The binder covers a surface of its target, a DUF433 domain-containing protein from Anaerolinea sp., that has two adjoining parts: a patch of loops and short helical stretches, and a long helix whose nonpolar side chains lie among arginines and acidic residues.

Target sequence: MVMATGTSIQTLIESIPGVYGGTPRLARSGLPILQLAADYESGMRLAEFHEAYPEIDDESLHAGIAYYLLNRAAIDEELRVRREEALADFAECEARRAAESA

The starting design, a 78-residue minibinder: SYSEFIRRIVEKFLEEPMRARIFYYAVAKVLGIDIKKVREMDVDELTEIVVKMSSEQLKQLILLNFGVLPEVLKEVKQ

Predicted structure:
């Protein structure tokens, strides 16, 4: 639903070309939606978000979560790709460590 | 060296306030310690901690940061 005279919650989300490749993030704080989504999927809720990011207000956190859930199919696919990349990065780190410790 | 590689990654996380917040929480979670203590640590202390992590700890750390880590690694590698 879009309120004809109210502020759109989309003002709390921004995608700026050239900034993190234009990926969506919370306005003002800059928390990438991909990171928020990963945090949410790991079980973080408002108390944990407040602990991790004390400067982000509840309206922004709720808007970010709603944005994720409304775009879940696309964001979950990006998370899957990023998780595969992260596991490859872990393997690289282990290889670098092993090369030095031998 | 591995230590230098990790240090550059830590530096890149700490250069930007939101990346630093993500990193501090992830380190605190992996170590099971108070995030306030992690926020007091400097680059040298954080680098030492990450270098000494077990394989399972490092994997967890990487997975807790994967929303931003690809960009950080790209910046470190060139």
């Amino acid at each position: 639903m879009v309120m004809a005279t109210g502020t759109s919650i989309q003002t709390l989300i921004e995608s700026i070309p050239g900034v993190y490749g234009g990926t969506p993030r919370l306005a003002r704080s800059g928390l990438p939606i991909l990171q928020l989504a990963a945090d949410y999927e790991s079980g973080m809720r408002l108390a944990e978000f407040h602990e991790a990011y004390p400067e982000i207000d509840d309206e922004s956190l709720h808007a970010g979560i709603a944005y994720y859930l409304l775009n879940r199919a696309a964001i979950d696919e990006e998370l899957r790709v990023r998780r595969e990349e992260a596991l490859a990065d872990f393997a690289e780190c282990e290889a670098r460590r092993a090369a030095e410790s031998a | 060296s591995y230590s230098e590689f990790i240090r550059r990654i830590v530096e890149k996380f700490l250069e930007e306030p939101m990346r630093a917040r993500i990193f501090y929480y992830a380190v605190a979670k992996v170590l099971g310690i108070d995030i306030k203590k992690v926020r007091e640590m400097d680059v040298d202390e954080l680098t030492e901690i990450v270098v000494k992590m077990s394989s399972e700890q490092l994997k967890q750390l990487i997975l807790l940061n994967f929303g931003v880590l690809p960009e950080v690694l790209k910046e470190v590698k060139q």

Every structure and outcome here reflects how a computational model sees the interface, and none is a laboratory measurement.

Binder helix 2 lies on the patch, with M18 and I22 against target L31 and Y53. Binder helices 5 and 6 follow the long helix, and the loop between them sits where the two parts meet, near target Q35 and L79. Binder helix 1 reaches the far end, at target R96 and R97.

Each round mutates the working design, the best binder so far. Mutations are carried forward only when they improve on it.

## Round 1: R39K and G67N

Binder R39, in helix 3, hydrogen-bonds to the backbone of target E51 and touches P54, while the backbone of loop residue G67 bonds to target Q35. Together, the mutations are expected to hurt.

K39 loses the hydrogen bond and only grazes P54. N67 meets target L34 and bonds to Q35. Lysine's shorter reach or a poorly accommodated amide could be responsible.

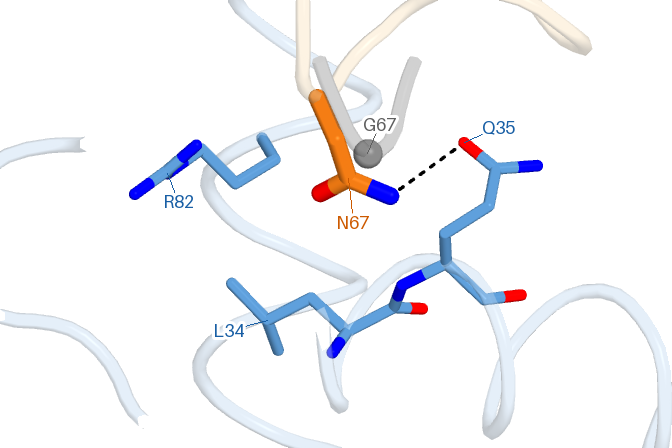
G67N near target L34, Q35 and R82, with the old residue in gray, the new in orange and the target in blue. In every panel, a dashed line is a polar contact in that particular model; the text follows the consensus of the predictions, so the two can differ.

## Round 2: L63F and G67P

In helix 5, binder L63 rests on target R83, and G67 offers just its backbone bond to target Q35. This pair is computed to be favorable and enters the working design.

F63 spreads across target R83, A86 and L87. P67 nestles against target L34, Q35, A38 and L79, its backbone now bonded to R82. Both rings plausibly bury more nonpolar surface, and proline may stiffen the loop, but neither can be credited alone.

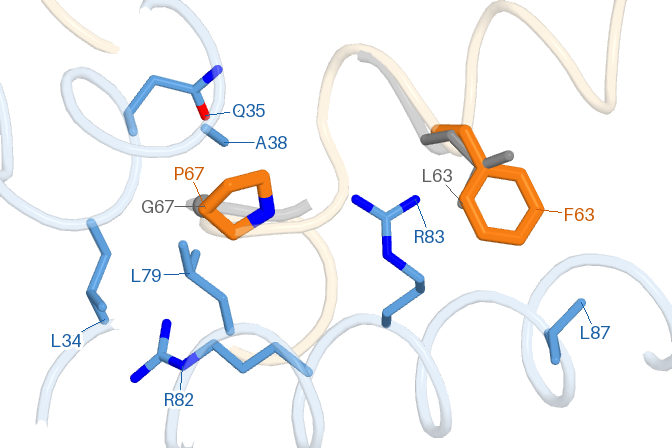
L63F and G67P among target L34, Q35, A38, L79, R82, R83 and L87.

## Round 3: P67D

Aspartate replaces the binder proline lodged among target L34, Q35, A38 and L79. The change is expected to hurt badly.

D67 forms a salt bridge with target R82 but retains only L34 from the earlier packing. Stripping water from a carboxylate in this largely nonpolar site probably costs more than the bridge returns.

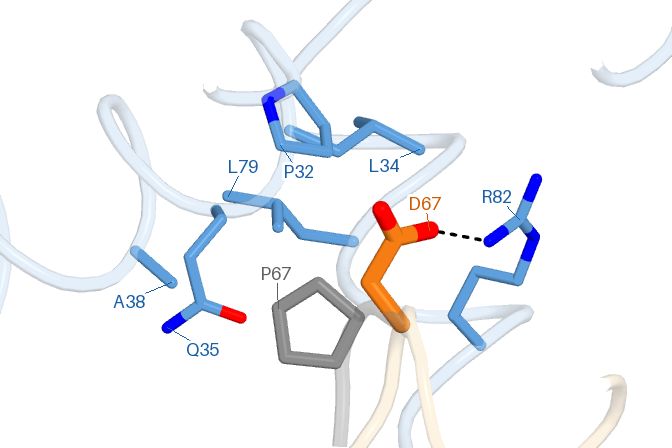
P67D with target L34, Q35, A38, L79 and R82.

## Round 4: F63I

Binder F63 spans target R83, A86 and L87. Isoleucine here is computed to be about neutral, so phenylalanine stays.

I63 gives up A86 but still reaches R83 and L87, suggesting that this position does not require an aromatic ring.

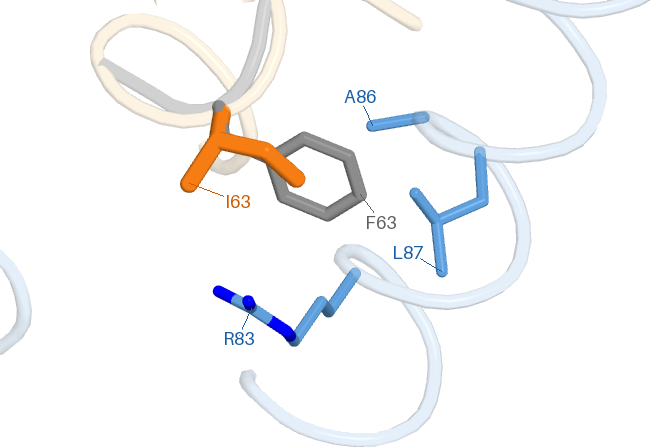
F63I beside target R83, A86 and L87.

## Round 5: L58Q

Binder L58, in helix 5, leans on target F90. Little change is expected from glutamine.

Q58 hydrogen-bonds to target R97 instead, while binder Y2 leaves target C93. The polar gain may roughly offset the lost packing.

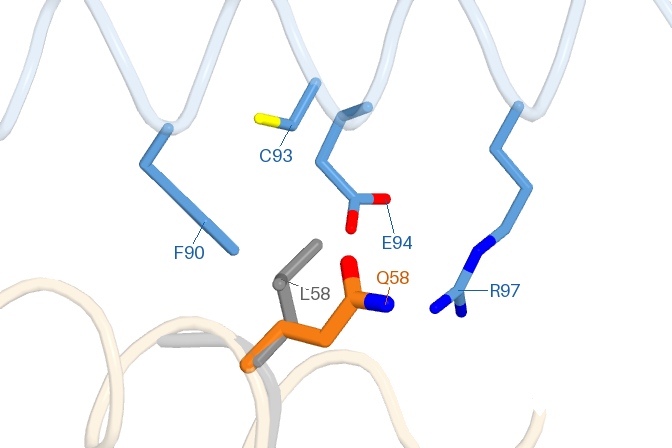
L58Q near target F90, C93, E94 and R97.

## Round 6: M18D and F66L

Binder M18 lies among target S29, G30, L31, Y53 and I56, and loop residue F66 covers target A38, L79, R82 and R83. The combination is computed to be strongly unfavorable.

D18 gains a salt bridge to target R25 but keeps only G30 of its former neighbors. L66 no longer reaches A38 or L79. Nonpolar packing thins at both sites, and either loss could account for the result.

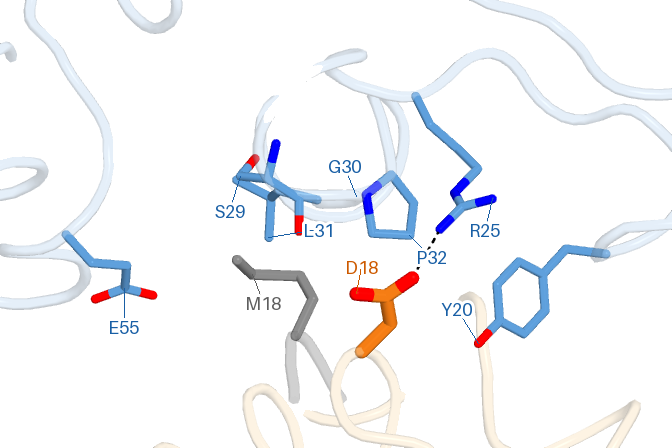
M18D with target R25, S29, G30 and L31.

## Round 7: F63Y and L69N

Binder F63 touches target R83, A86 and L87, while L69, in helix 6, rests against target D89. These mutations are expected to hurt considerably.

Y63 keeps the same partners, but N69 hardly reaches D89. Binder P67 also loses target L79, and binder E71 loses its salt bridge to target R82. Asparagine, a poor helix former, may unsettle helix 6, though the new hydroxyl could also carry a cost.

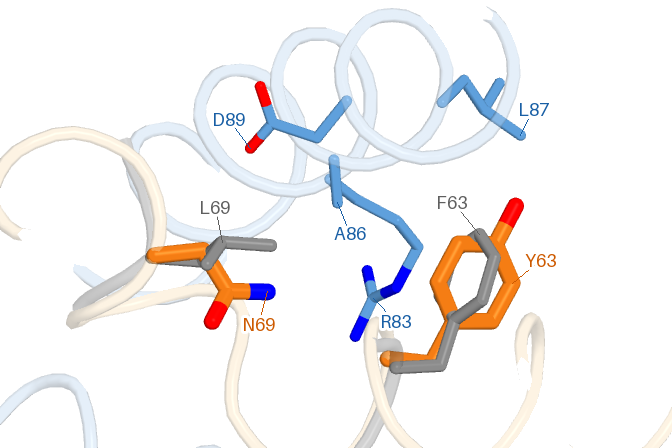
F63Y and L69N along target R83, A86, L87 and D89.

## Round 8: F5Y and M53Q

In helix 1, binder F5 lies against target R96, and the backbone of loop residue M53 bonds to target R97. The computed effect is roughly neutral.

Both contacts survive. That seems reasonable, since tyrosine preserves the ring and a backbone hydrogen bond need not depend on the side chain.

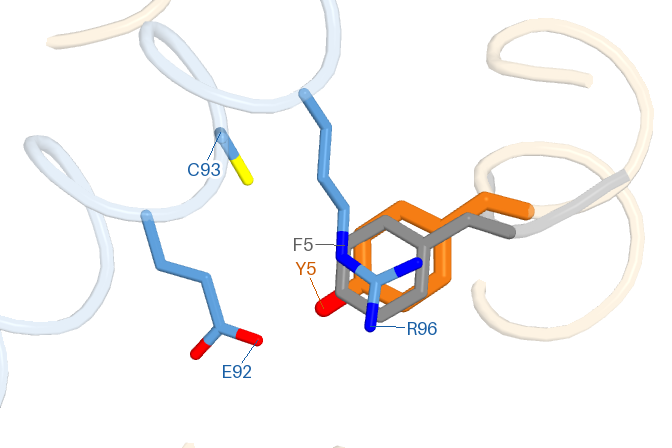
F5Y near target E92, C93 and R96.

## Round 9: S1G and P67A

At the binder's N-terminus, S1 just brushes target E100, while P67 sits against target L34, Q35, A38 and L79. The pair is expected to make little difference.

G1 remains peripheral. A67 keeps L34, Q35 and the backbone bond to target R82, although binder E71 loses its salt bridge to that arginine. A small nonpolar residue appears sufficient here, even without proline's ring.

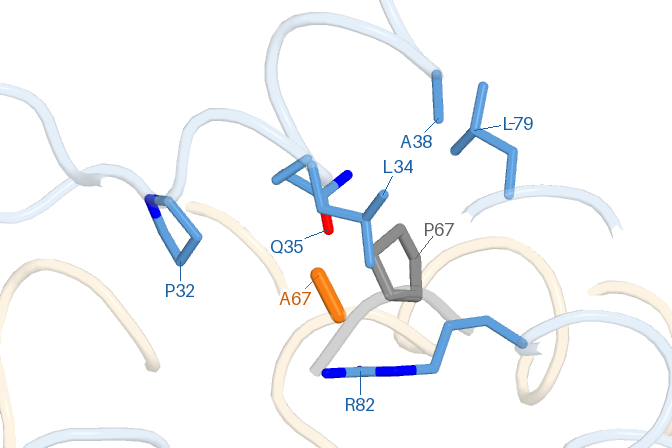
P67A with target L34, Q35, A38, L79 and R82.

## Round 10: F5N and K59Q

Binder F5 covers target R96, and K59, in helix 5, lies along target F90. Changing both is computed to be highly unfavorable.

N5 has no lasting contact, and Q59 only skims target L87 and F90. Binder Y2 also loses its hold on target C93, R96 and E100. Removing the ring may loosen helix 1, but the share due to K59Q is unknown.

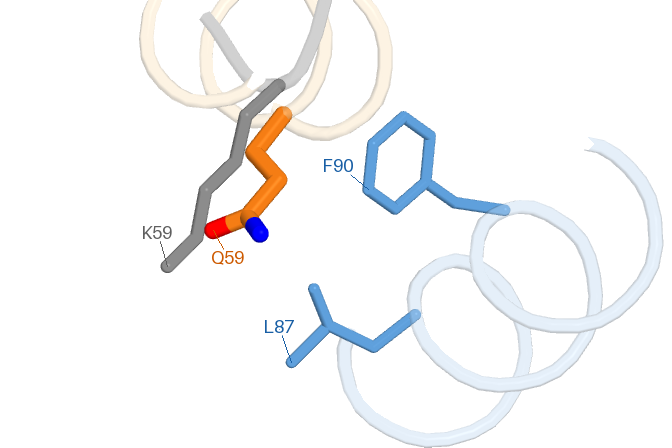
K59Q beside target L87 and F90.

## Round 11: R21K and I62V

Binder R21, in helix 2, touches target Y53 and P54 and forms a salt bridge with E55. In helix 5, I62 meets target A86 and F90. These swaps are expected neither to help nor to hurt.

K21 retains Y53 and the salt bridge, and V62 keeps both partners. Conserving charge at one site and nonpolar character at the other seems adequate.

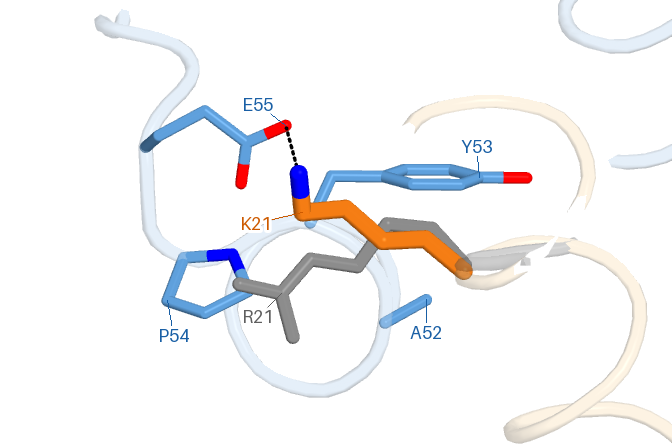
R21K with target A52, Y53, P54 and E55.

## Round 12: K59F

The binder lysine lying along target F90 becomes phenylalanine. This is computed to be essentially neutral.

F59 touches target L87 as well as F90. The added contact brings no evident benefit, and the contacts alone do not say why.

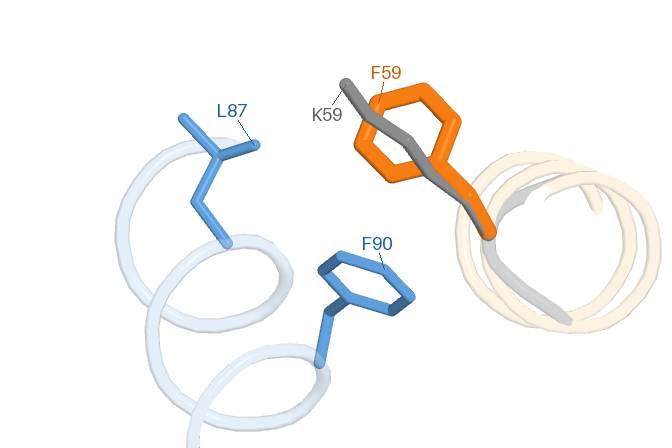
K59F beside target L87 and F90.

## Round 13: Y2R and F63I

Binder Y2, in helix 1, lies against target C93, R96 and R97, with hydrogen bonds to R97 and, through its backbone, E100. F63 spans target R83, A86 and L87. The pair is expected to hurt severely.

The binder shifts on the target. Its R2 forms a salt bridge with target E94, F5 moves from target R96 to F90, C93 and R97, and I63 keeps only R83. Since F63I alone is neutral in round 4, Y2R is the likely cause, perhaps because arginine is a poor neighbor for the target's own arginines.

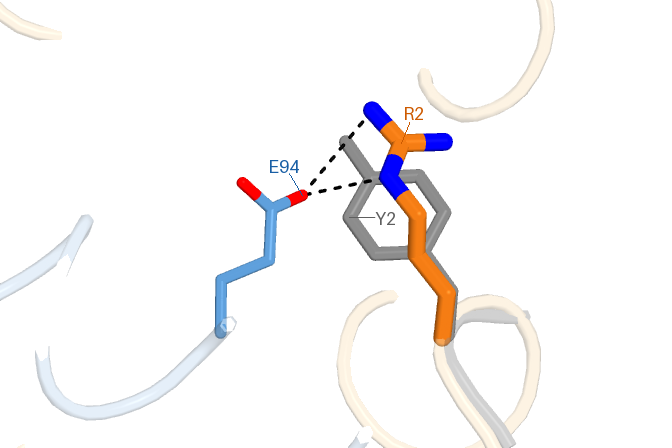
Y2R near target E94, with the old binder laid onto the new pose.

## Round 14: I22Y

Binder I22, in helix 2, fits against target L31, Q35 and Y53. Tyrosine is computed to be unfavorable here.

Y22 has the same neighbors, so the contacts offer no explanation. The larger, more polar side chain may simply fit less comfortably.

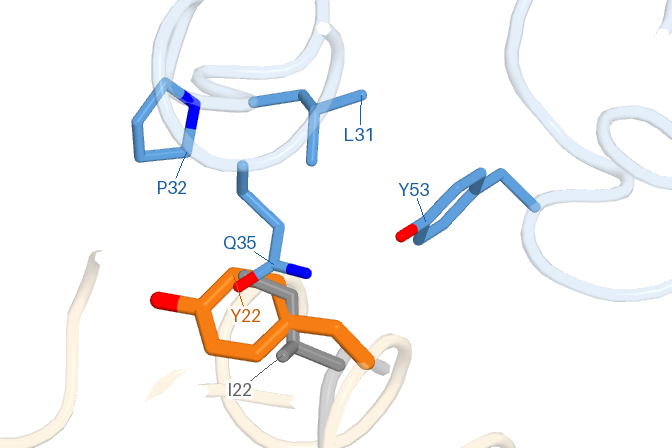
I22Y among target L31, P32, Q35 and Y53.

## Round 15: R21L

Binder R21 pairs with target E55 and touches Y53 and P54. With leucine, no appreciable change is expected.

L21 retains only Y53, and binder P67 slips off target A38. The salt bridge appears dispensable, as ion pairs exposed to water often are.

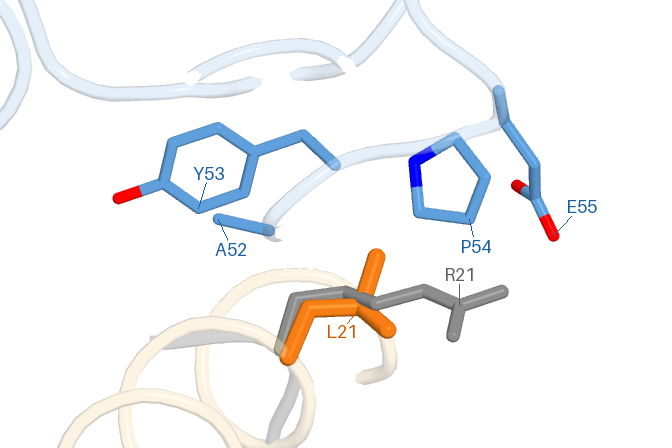
R21L with target A52, Y53, P54 and E55.

## Round 16: R21Q and F66L

Binder R21 engages target Y53, P54 and E55, while F66 covers target A38, L79, R82 and R83. The computed outcome is very unfavorable.

Q21 keeps only Y53. L66 loses A38 and L79, as does neighboring P67, whose backbone bond to R82 also disappears. Position 21 has tolerated other residues and round 6 also includes F66L, so suspicion falls on the missing ring, although F66L is not tested alone.

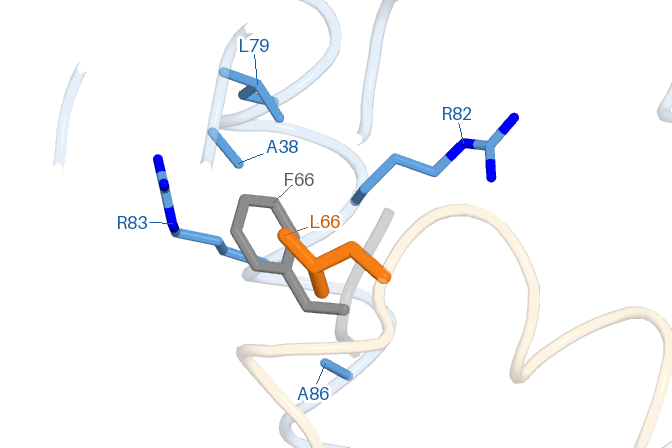
F66L near target A38, L79, R82, R83 and A86.

## Round 17: R21K and P67Q

Binder R21 forms its salt bridge with target E55, and P67 rests among target L34, Q35, A38 and L79. This combination is expected to hurt greatly.

K21 preserves the bridge. Q67 reaches target T23 with a hydrogen bond and touches P32 and L34, abandoning proline's other contacts. With R21K tolerated in round 11, glutamine is the likelier culprit, consistent with a site that prefers small nonpolar residues.

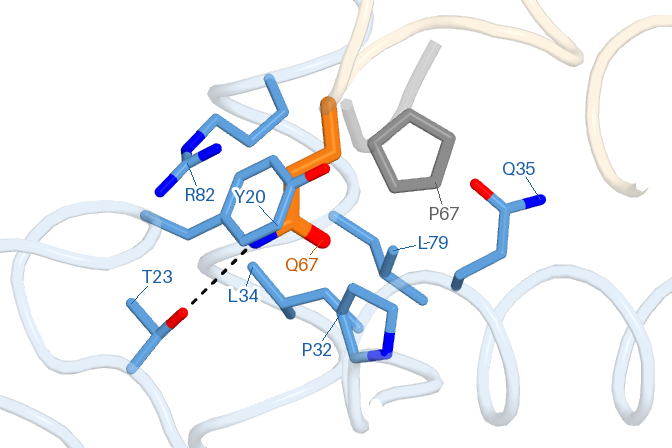
P67Q with target T23, P32, L34, Q35, L79 and R82.

## Round 18: F66Y

A hydroxyl is added to the binder ring covering target A38, L79, R82 and R83. The mutation is expected to help and joins the working design.

Y66 keeps all these partners, while binder V68 gains target P32 and binder P70 gains target R82. No hydrogen bond from the hydroxyl to the target appears, so the benefit may come from a subtle reseating of the loop and helix 6.

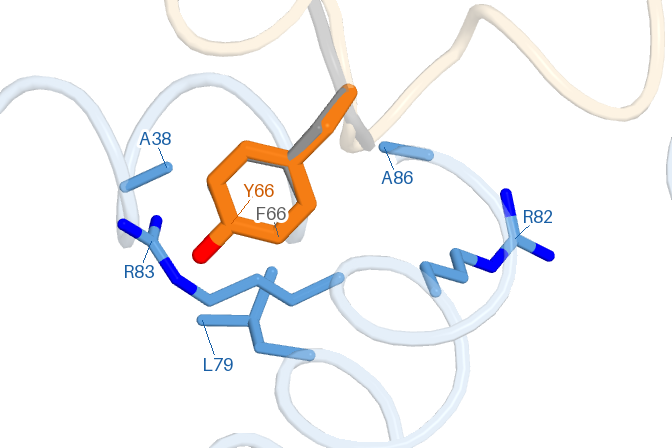
F66Y near target A38, L79, R82, R83 and A86.

## What this target wants

The best design carries L63F, F66Y and G67P. It is computed to be far more favorable than the start, and its interface is predicted with confidence.

Final sequence: SYSEFIRRIVEKFLEEPMRARIFYYAVAKVLGIDIKKVREMDVDELTEIVVKMSSEQLKQLIFLNYPVLPEVLKEVKQ

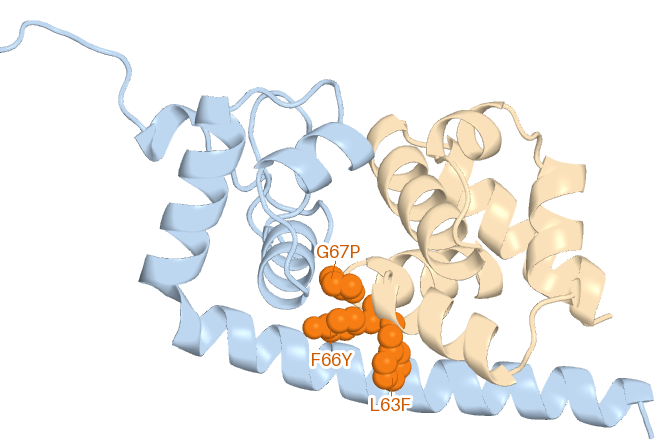
The final complex, with the target in pale blue, the binder in pale orange and the side chains from L63F, F66Y and G67P as orange spheres.

The predictions favor a binder loop that fits closely around target L34, Q35, A38, L79 and R82. That means an aromatic ring at binder position 66, preferably tyrosine, and proline or alanine at 67. Every variant with leucine at 66, or with asparagine, aspartate or glutamine at 67, fares worse, though only P67D is tested alone.

Along the target's long helix, they favor phenylalanine or isoleucine at binder position 63 and aromatic rings at 2 and 5, facing target R96 and R97. On the patch around target L31 and Y53, isoleucine is preferred to tyrosine at binder position 22. Binder M18 and L69 also look worth keeping, on the weaker evidence of paired mutations, while positions 1, 21, 53, 58, 59 and 62 each tolerate some change.

Above all, the predictions discourage trading close packing for charge: binder D67, D18 and R2 each make a new salt bridge, and each belongs to a design computed to be much worse.